# A nanobody against an HTH MarR-type protein, mutation by mutation

An arginine, long and positively charged, sits at the center of a helical site, with acidic and hydrophobic side chains around it. It belongs to our target, an HTH marR-type domain-containing protein from Oscillospiraceae.

The target sequence: MTTIQEFNQIDGRISSLYHAAALKMGLSDSEFRILYTLAVNAPGYLQSALREATGMGRSTVNSALKKLEREGILTLSPGSGRHTCVSLTAQGHRLAERTVCRLIRLEDRIYAGWTAEEQALLLRLNRDFTEKLEAIVASL

The starting nanobody: QVQLVESGGGLVQPRGSLRLSCAASGFTFHLYDMSWYRQAPGKEREMVSTIRYSDGKTNYSDSVKGRFTISRDNAKNTVYLHMNSLKPEDTAVYYCNAENEFMSPWGQGTQVTVSS

Structure prediction before any mutation:
Amino acid sequence: MTTIQEFNQIDGRISSLYHAAALKMGLSDSEFRILYTLAVNAPGYLQSALREATGMGRSTVNSALKKLEREGILTLSPGSGRHTCVSLTAQGHRLAERTVCRLIRLEDRIYAGWTAEEQALLLRLNRDFTEKLEAIVASL
Amino acid sequence: QVQLVESGGGLVQPRGSLRLSCAASGFTFHLYDMSWYRQAPGKEREMVSTIRYSDGKTNYSDSVKGRFTISRDNAKNTVYLHMNSLKPEDTAVYYCNAENEFMSPWGQGTQVTVSS
């Protein structure tokens, strides 16, 4: 098994584990990613930045945000200029606290076990691979 | 790597003021309770002040109430301790601590010396 073949198996397992976490938290994958992204960032997060950070399509993000707003988990409000801001409500903060916030703090512990050099190398190699893969995909 | 780096300590006269800073990196700062502790020579480390991440509620030891103010800036990943009306009894190494249910990392400390 080549290095890239093993990496792809690991990546598939990681994706499956995050899906399993979402199920255990009672969240769809879309809700999980939105809630996670809002929890790791400061309040008043832009909707456009949310699409970029999650990698989700525009209609998927919009549908999940509207559902969460109807459920009282978050609010959509005007941001700077013509942008929309997404903010958790008090109910949304309580939901995040019992779900994604605990997971985020556990993830912090995983990374705390690695050196600064290991973390920097992980980011550098993954960024380089992503950039080159984007070019390959664009030329298909 | 988790890091907490204190700064702002030094020598100050009684009734003087100092502002301590603690810059954090390597963890999701806004999801951690932040605290200042201090340790004088020959004494146990003691809590000075805490600020809760969820609602910003602050607590102070009786010895510093009304004189010290803790604050945090989540955008800068920094916690502060404003110290006013300093007394010789405040002389200690001051430590920054971040805490949740899984980790409790500490800074290296910054010396505060109050003498006339």
């Amino acid at each position: 098994m080549t290095t890239i073949q093993e990496f792809n198996q690991i990546d598939g397992r990681i994706s499956s584990l995050y899906h399993a976490a979402a199920l255990k938290m009672g969240l769809s994958d879309s809700e999980f990613r939105i809630l996670y992204t809002l929890a790791v960032n400061a309040p008043g997060y832009l909707q456009s930045a949310l699409r970029e950070a999650t990698g989700m399509g525009r209609s998927t993000v919009n549908s999940a945000l509207k559902k969460l707003e109807r459920e009282g988990i978050l609010t959509l409000s005007p941001g700077s200029g013509r942008h929309t801001c997404v903010s958790l409500t008090a109910q949304g903060h309580r939901l995040a606290e019992r779900t994604v916030c605990r997971l985020i703090r556990l993830e912090d512990r995983i990374y705390a076990g690695w050196t600064a050099e290991e973390q920097a190398l992980l980011l550098r190699l993954n960024r380089d691979f992503t950039e080159k893969l984007e070019a390959i995909v664009a030329s298909l | 790597q988790v890091q907490l780096v204190e700064s702002g300590g030094g020598l100050v006269q009684p009734r003087g003021s100092l502002r301590l800073s603690c810059a954090a990196s390597g963890f999701t700062f806004h999801l951690y309770d932040m605290s200042w502790y201090r340790q004088a020579p020959g004494k146990e480390r003691e809590m000075v002040s805490t600020i809760r991440y969820s609602d910003g509620k602050t607590n102070y030891s009786d010895s510093v109430k009304g004189r010290f103010t803790i604050s945090r800036d989540n955008a800068k990943n920094t916690v502060y301790l404003h110290m006013n009306s300093l007394k010789p009894e405040d002389t200690a190494v001051y430590y920054c601590n971040a805490e949740n249910e899984f980790m409790s990392p500490w800074g290296q400390g910054t010396q505060v010396t109050v003498s006339s």

Numbering runs sequentially along each chain, with no antibody scheme, and makes that arginine R105. Every mutation is in the nanobody, whose binding loops are CDR1, CDR2 and CDR3. All structures and outcomes here come from computation, not from experiment.

## 1. T28Y

In CDR1, T28 rests against target I104 and hydrogen bonds to target D108 through both backbone and side chain. What happens with tyrosine here?

T28Y ranks far lower, and the starting design remains the parent sequence, the one we mutate next. The complex cannot be modelled reliably, so we can only infer that tyrosine holds its hydroxyl too far out to replace threonine's.

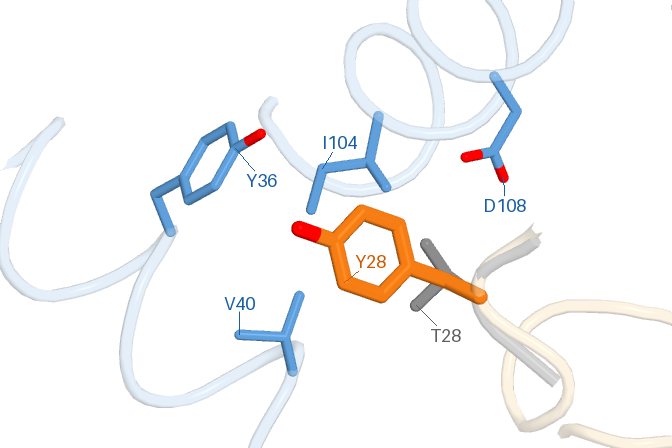
T28Y near target Y36, V40, I104 and D108, with the old side chain gray, the new one orange and target residues blue. The close-ups each come from a single predicted structure, whose polar contacts are dashed; the discussion ignores those that don't recur across predictions.

## 2. F102Y

F102, in CDR3, lies against target R102, R105, L106 and R109. What does a hydroxyl on its ring do?

F102Y comes out behind in the prediction and is dropped. Its placement is uncertain, but a patch made of leucine and arginine stems may have little use for a hydroxyl.

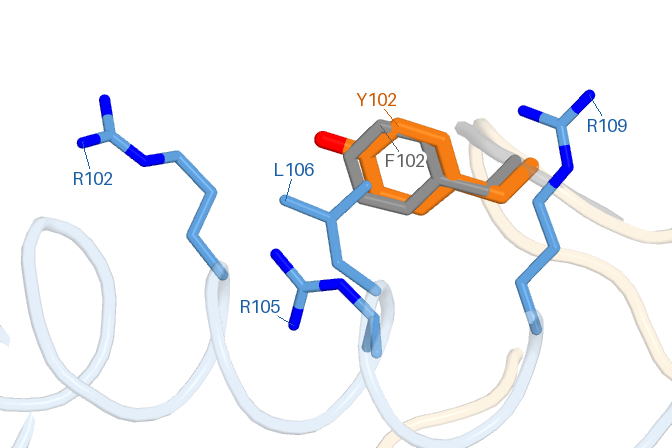
F102Y among target R102, R105, L106 and R109.

## 3. T28S

Return to T28 and its target partners, I104 and D108. How does serine compare, keeping the hydroxyl without the methyl?

T28S is predicted to bind more weakly, so threonine stays. No dependable pose emerges. Perhaps this position needs some bulk against I104 as well as a hydrogen bond.

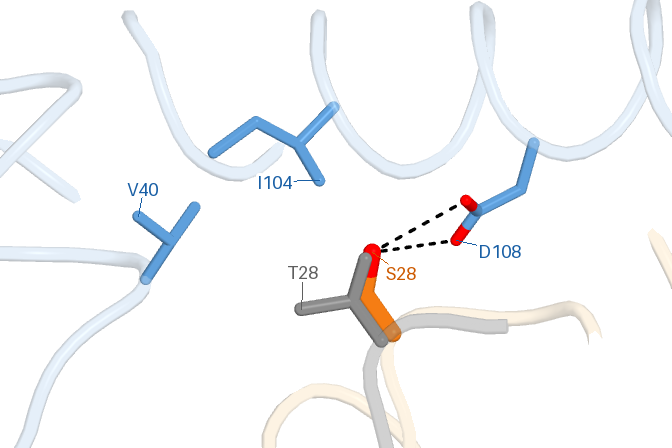
T28S beside target V40, I104 and D108.

## 4. F27R+F102I

F27 touches target D108, while F102 covers target L106 and the surrounding arginines. What if these rings become arginine and isoleucine?

The pair is expected to reduce affinity greatly and is discarded. Without a trustworthy structure, lost aromatic packing is only a guess, and neither mutation can be blamed alone.

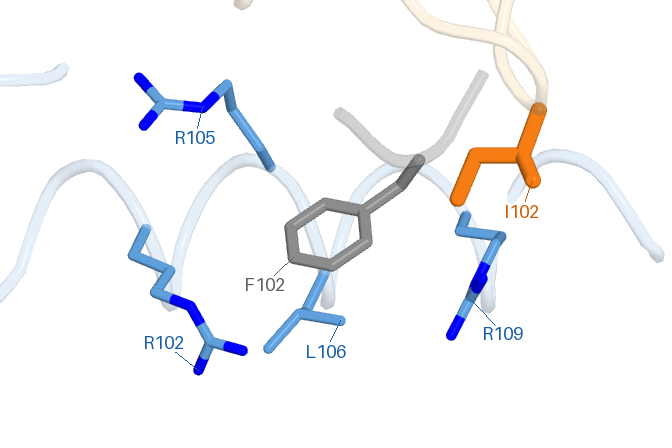
F102I, overlaid on the parent's pose, with target R102, R105, L106 and R109.

## 5. T28H+Y53H

T28 meets target I104 and D108, and Y53 in CDR2 hydrogen bonds to target E97 and R105. How does histidine fare at both positions?

This variant ranks far higher and becomes the parent sequence. H28 keeps the D108 hydrogen bonds and the I104 contact, and adds packing against target V40 and D108. H53 holds E97 but lets go of R105. A compact ring that both packs and hydrogen bonds plausibly suits position 28, though the credit belongs to the pair.

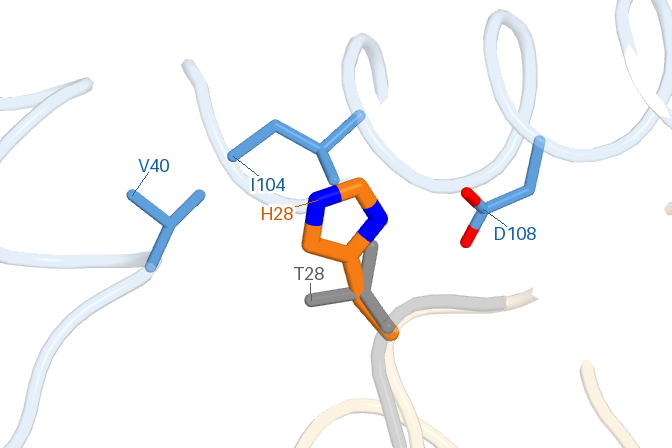
T28H with target V40, I104 and D108.

## 6. L31S

L31 nestles against target C101, I104 and R105. What follows when it becomes a small, polar serine?

L31S is predicted to diminish binding sharply, and leucine stays. The nanobody has no reliable placement, probably because this largely nonpolar spot needs a fitted hydrophobic side chain.

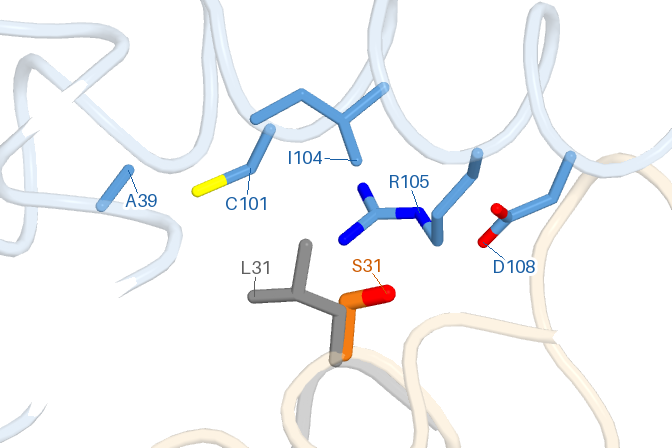
L31S, overlaid on the parent's pose, with target A39, C101, I104, R105 and D108.

## 7. H28L+F102Y

H28 touches target V40 and I104 and hydrogen bonds to D108. F102 occupies its usual patch, with a backbone hydrogen bond to target R109. Where do leucine and tyrosine take us?

They come out far behind in the prediction, with no settled pose, and neither is kept. Leucine's side chain cannot hydrogen bond to D108, which may add to the cost F102Y shows alone in round 2.

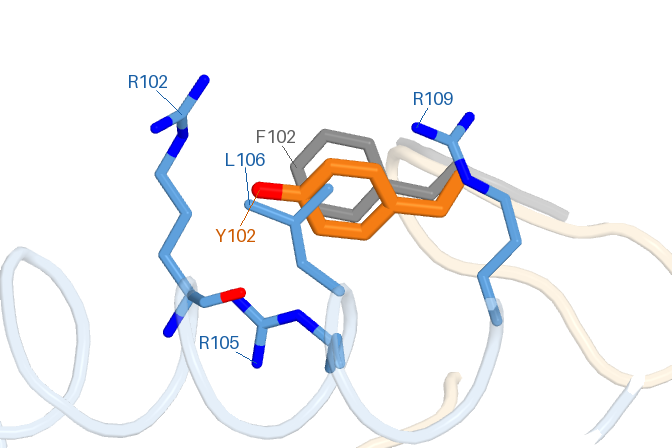
F102Y, overlaid on the parent's pose, with target R102, R105, L106 and R109.

## 8. H53G

H53 leans on target E97 and hydrogen bonds to it. What is the effect of removing its side chain?

H53G ranks lower, so histidine remains. Glycine makes no lasting contact with the target, suggesting that the E97 interaction contributes, although a more flexible loop could also matter.

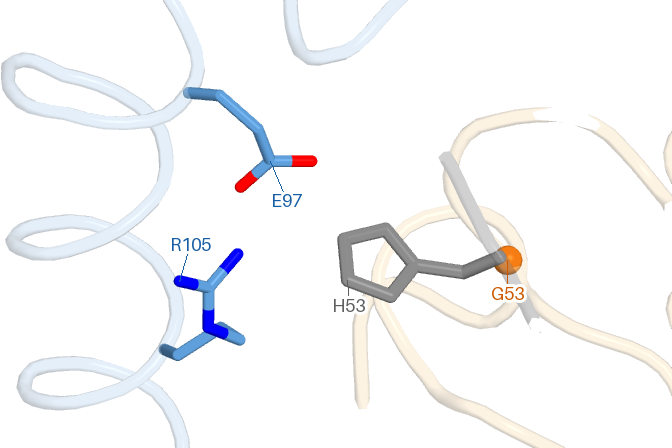
H53G near target E97 and R105.

## 9. L31F+N100Y

L31 contacts target C101, I104 and R105, and N100 in CDR3 also touches R105. How does the site respond to aromatic rings at both?

The variant is predicted to bind far more weakly and is set aside. Its geometry is unresolved. Crowding around R105 is a reasonable guess, from either ring or both.

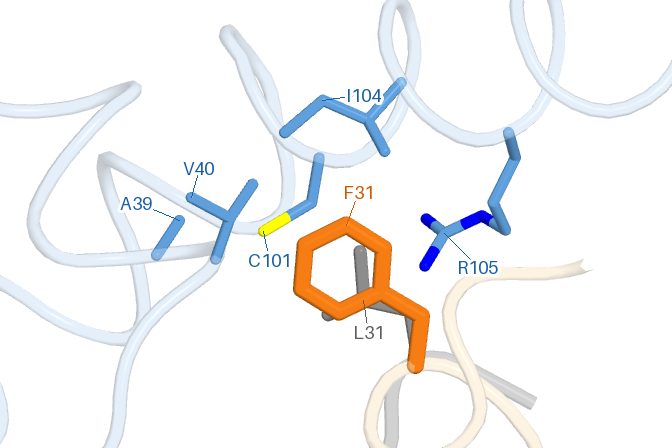
L31F with target A39, V40, C101, I104 and R105.

## 10. S54F

S54, in CDR2, has no consistent contact with the target. What does phenylalanine do in its place?

S54F is expected to enhance affinity and joins the parent sequence. The ring lies against target H93, R94 and E97, apparently extending the interface onto surface that serine cannot reach.

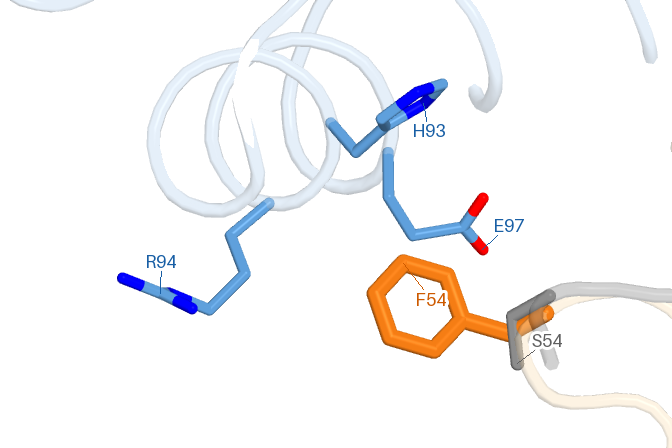
S54F with target H93, R94 and E97.

## 11. N100S

N100 sits against target R105. What if it shrinks to serine?

N100S comes out ahead in the prediction and is carried forward. S100 still touches R105, and nanobody M103 loses a contact with target A112, so the contacts do not explain the gain. A smaller residue may simply fit more easily beside the arginine.

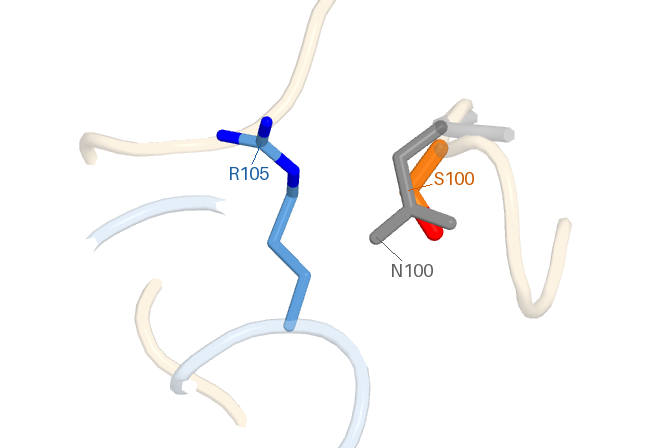
N100S beside target R105.

## 12. F54V+E101Q

F54 spans target H93, R94 and E97, while E101 forms salt bridges with target R102 and R105. What comes of valine at the first position and neutral glutamine at the second?

The pair ranks far lower, leaving the parent sequence unchanged. V54 reaches only E97, and Q101 has no stable partner. Nanobody L31 and S100 also lose their packing on R105, and V2 leaves target A112. Lost charge pairing and lost surface may both contribute.

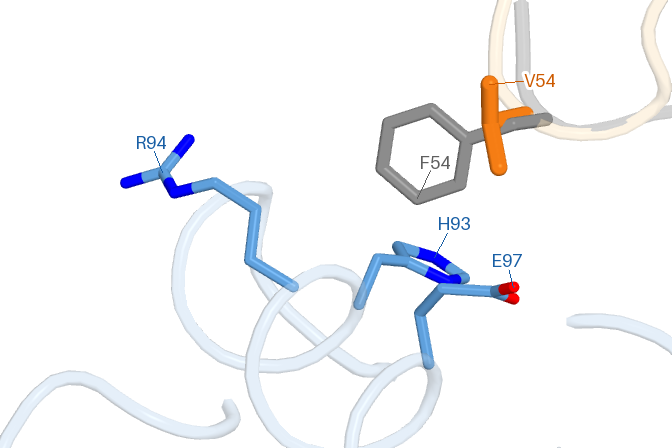
F54V with target H93, R94 and E97.

## 13. F102Q

F102 lies across target R102, R105, L106 and R109. How does polar glutamine do among those arginines?

F102Q is predicted to diminish binding greatly and is rejected. Q102 touches only R109. Nanobody S100 loses its contact with R105, E101 loses its salt bridge to R105, and V2 parts from target A112. The ring seems to help seat other residues too.

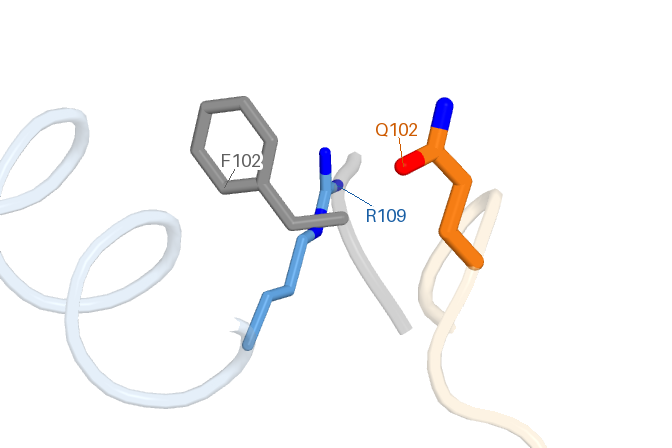
F102Q beside target R109, with the parent overlaid on the variant's pose.

## 14. H30I+M103Y

H30 hydrogen bonds to the backbone of target A39 and touches V40, while M103 rests on target D108 and R109. What should we expect from isoleucine and tyrosine?

Together they fall far behind in the prediction and are not retained. I30 only grazes V40, and Y103 contacts target R109 and A112. Nanobody L31 gains V40, while F102 trades its packing on R105 and R109 for a backbone hydrogen bond to R109. These gains presumably cannot offset the missing A39 bond and the disturbed ring.

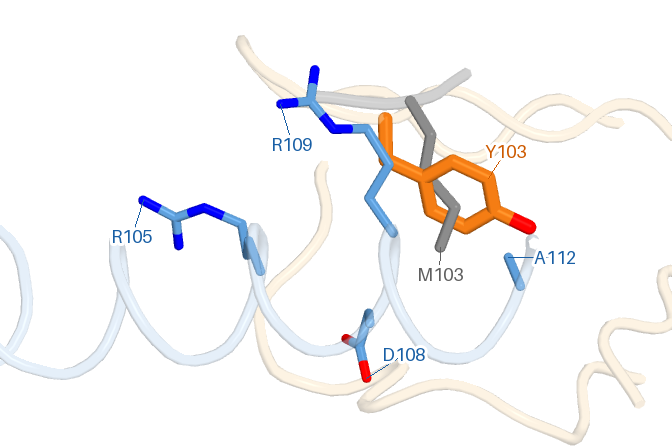
M103Y with target R105, D108, R109 and A112.

## 15. L31G+F102L

L31 and F102 both touch target R105, the first alongside C101 and I104, the second alongside R102, L106 and R109. What happens when both get smaller?

This combination is expected to reduce affinity severely and is dropped. No reliable structure is available, but thinner hydrophobic packing would agree with rounds 6 and 13.

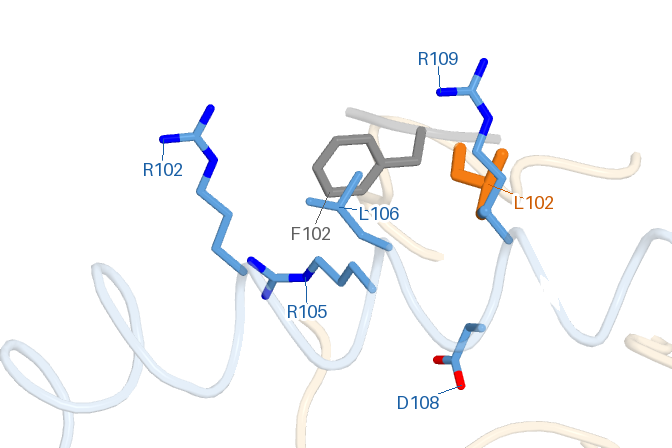
F102L with target R102, R105, L106, D108 and R109.

## 16. S100R+M103P

S100 touches target R105, and M103 touches target D108 and R109. How do arginine and proline change the picture?

The variant ranks far lower, and the parent sequence stands. R100 makes a salt bridge with target E97 but presses its positive charge close to R105, while P103 makes no sustained contact. Nanobody F102 gains target A112 as V2 loses it, and R105 loses L31's packing and E101's salt bridge. Repulsion, a loop constrained by proline, or both could be responsible.

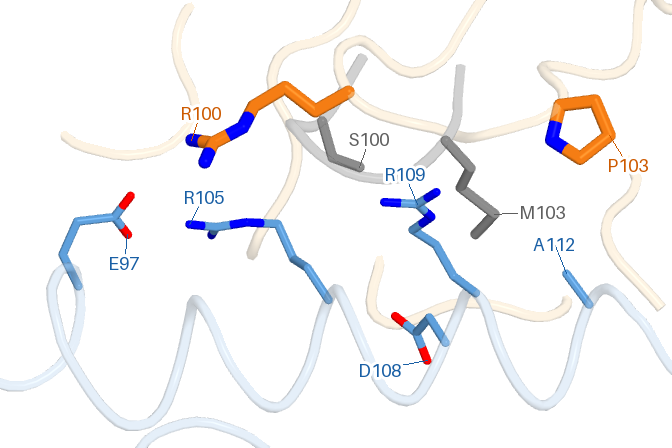
S100R+M103P with target E97, R105, D108, R109 and A112.

## What the target wants

The best design carries T28H+Y53H+S54F+N100S. It ranks far higher than the start, and its interface is predicted with confidence.

Its sequence: QVQLVESGGGLVQPRGSLRLSCAASGFHFHLYDMSWYRQAPGKEREMVSTIRHFDGKTNYSDSVKGRFTISRDNAKNTVYLHMNSLKPEDTAVYYCNAESEFMSPWGQGTQVTVSS

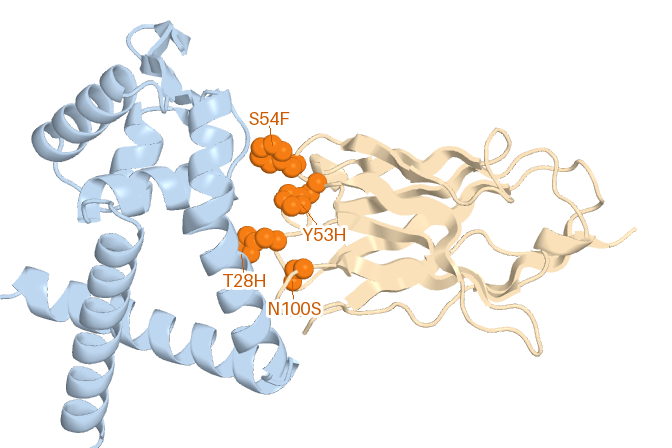
The final complex, with the target pale blue, the nanobody pale orange and side chains that differ from the start as orange spheres.

The predictions favor a binder that surrounds target R105 with leucine at 31, a small serine at 100, a negative charge at 101 and phenylalanine at 102. Around target D108, they favor a compact residue at 28 that both packs and hydrogen bonds, such as histidine, accompanied by nanobody F27, Y32 and M103. Toward the edges, they favor a hydrogen bond from position 53 to target E97 and an aromatic ring at 54 against target H93 and R94, with nanobody H30 holding the backbone of target A39. The evidence for positions 27, 30, 101 and 103 comes only from paired mutations, and Y32 is untested.

The predictions disfavor serine at 31, polar replacements at 102, tyrosine or serine at 28, and glycine at 53. More tentatively, they also argue against neutralizing position 101 or placing bulk or positive charge at 100, next to the target's central arginine.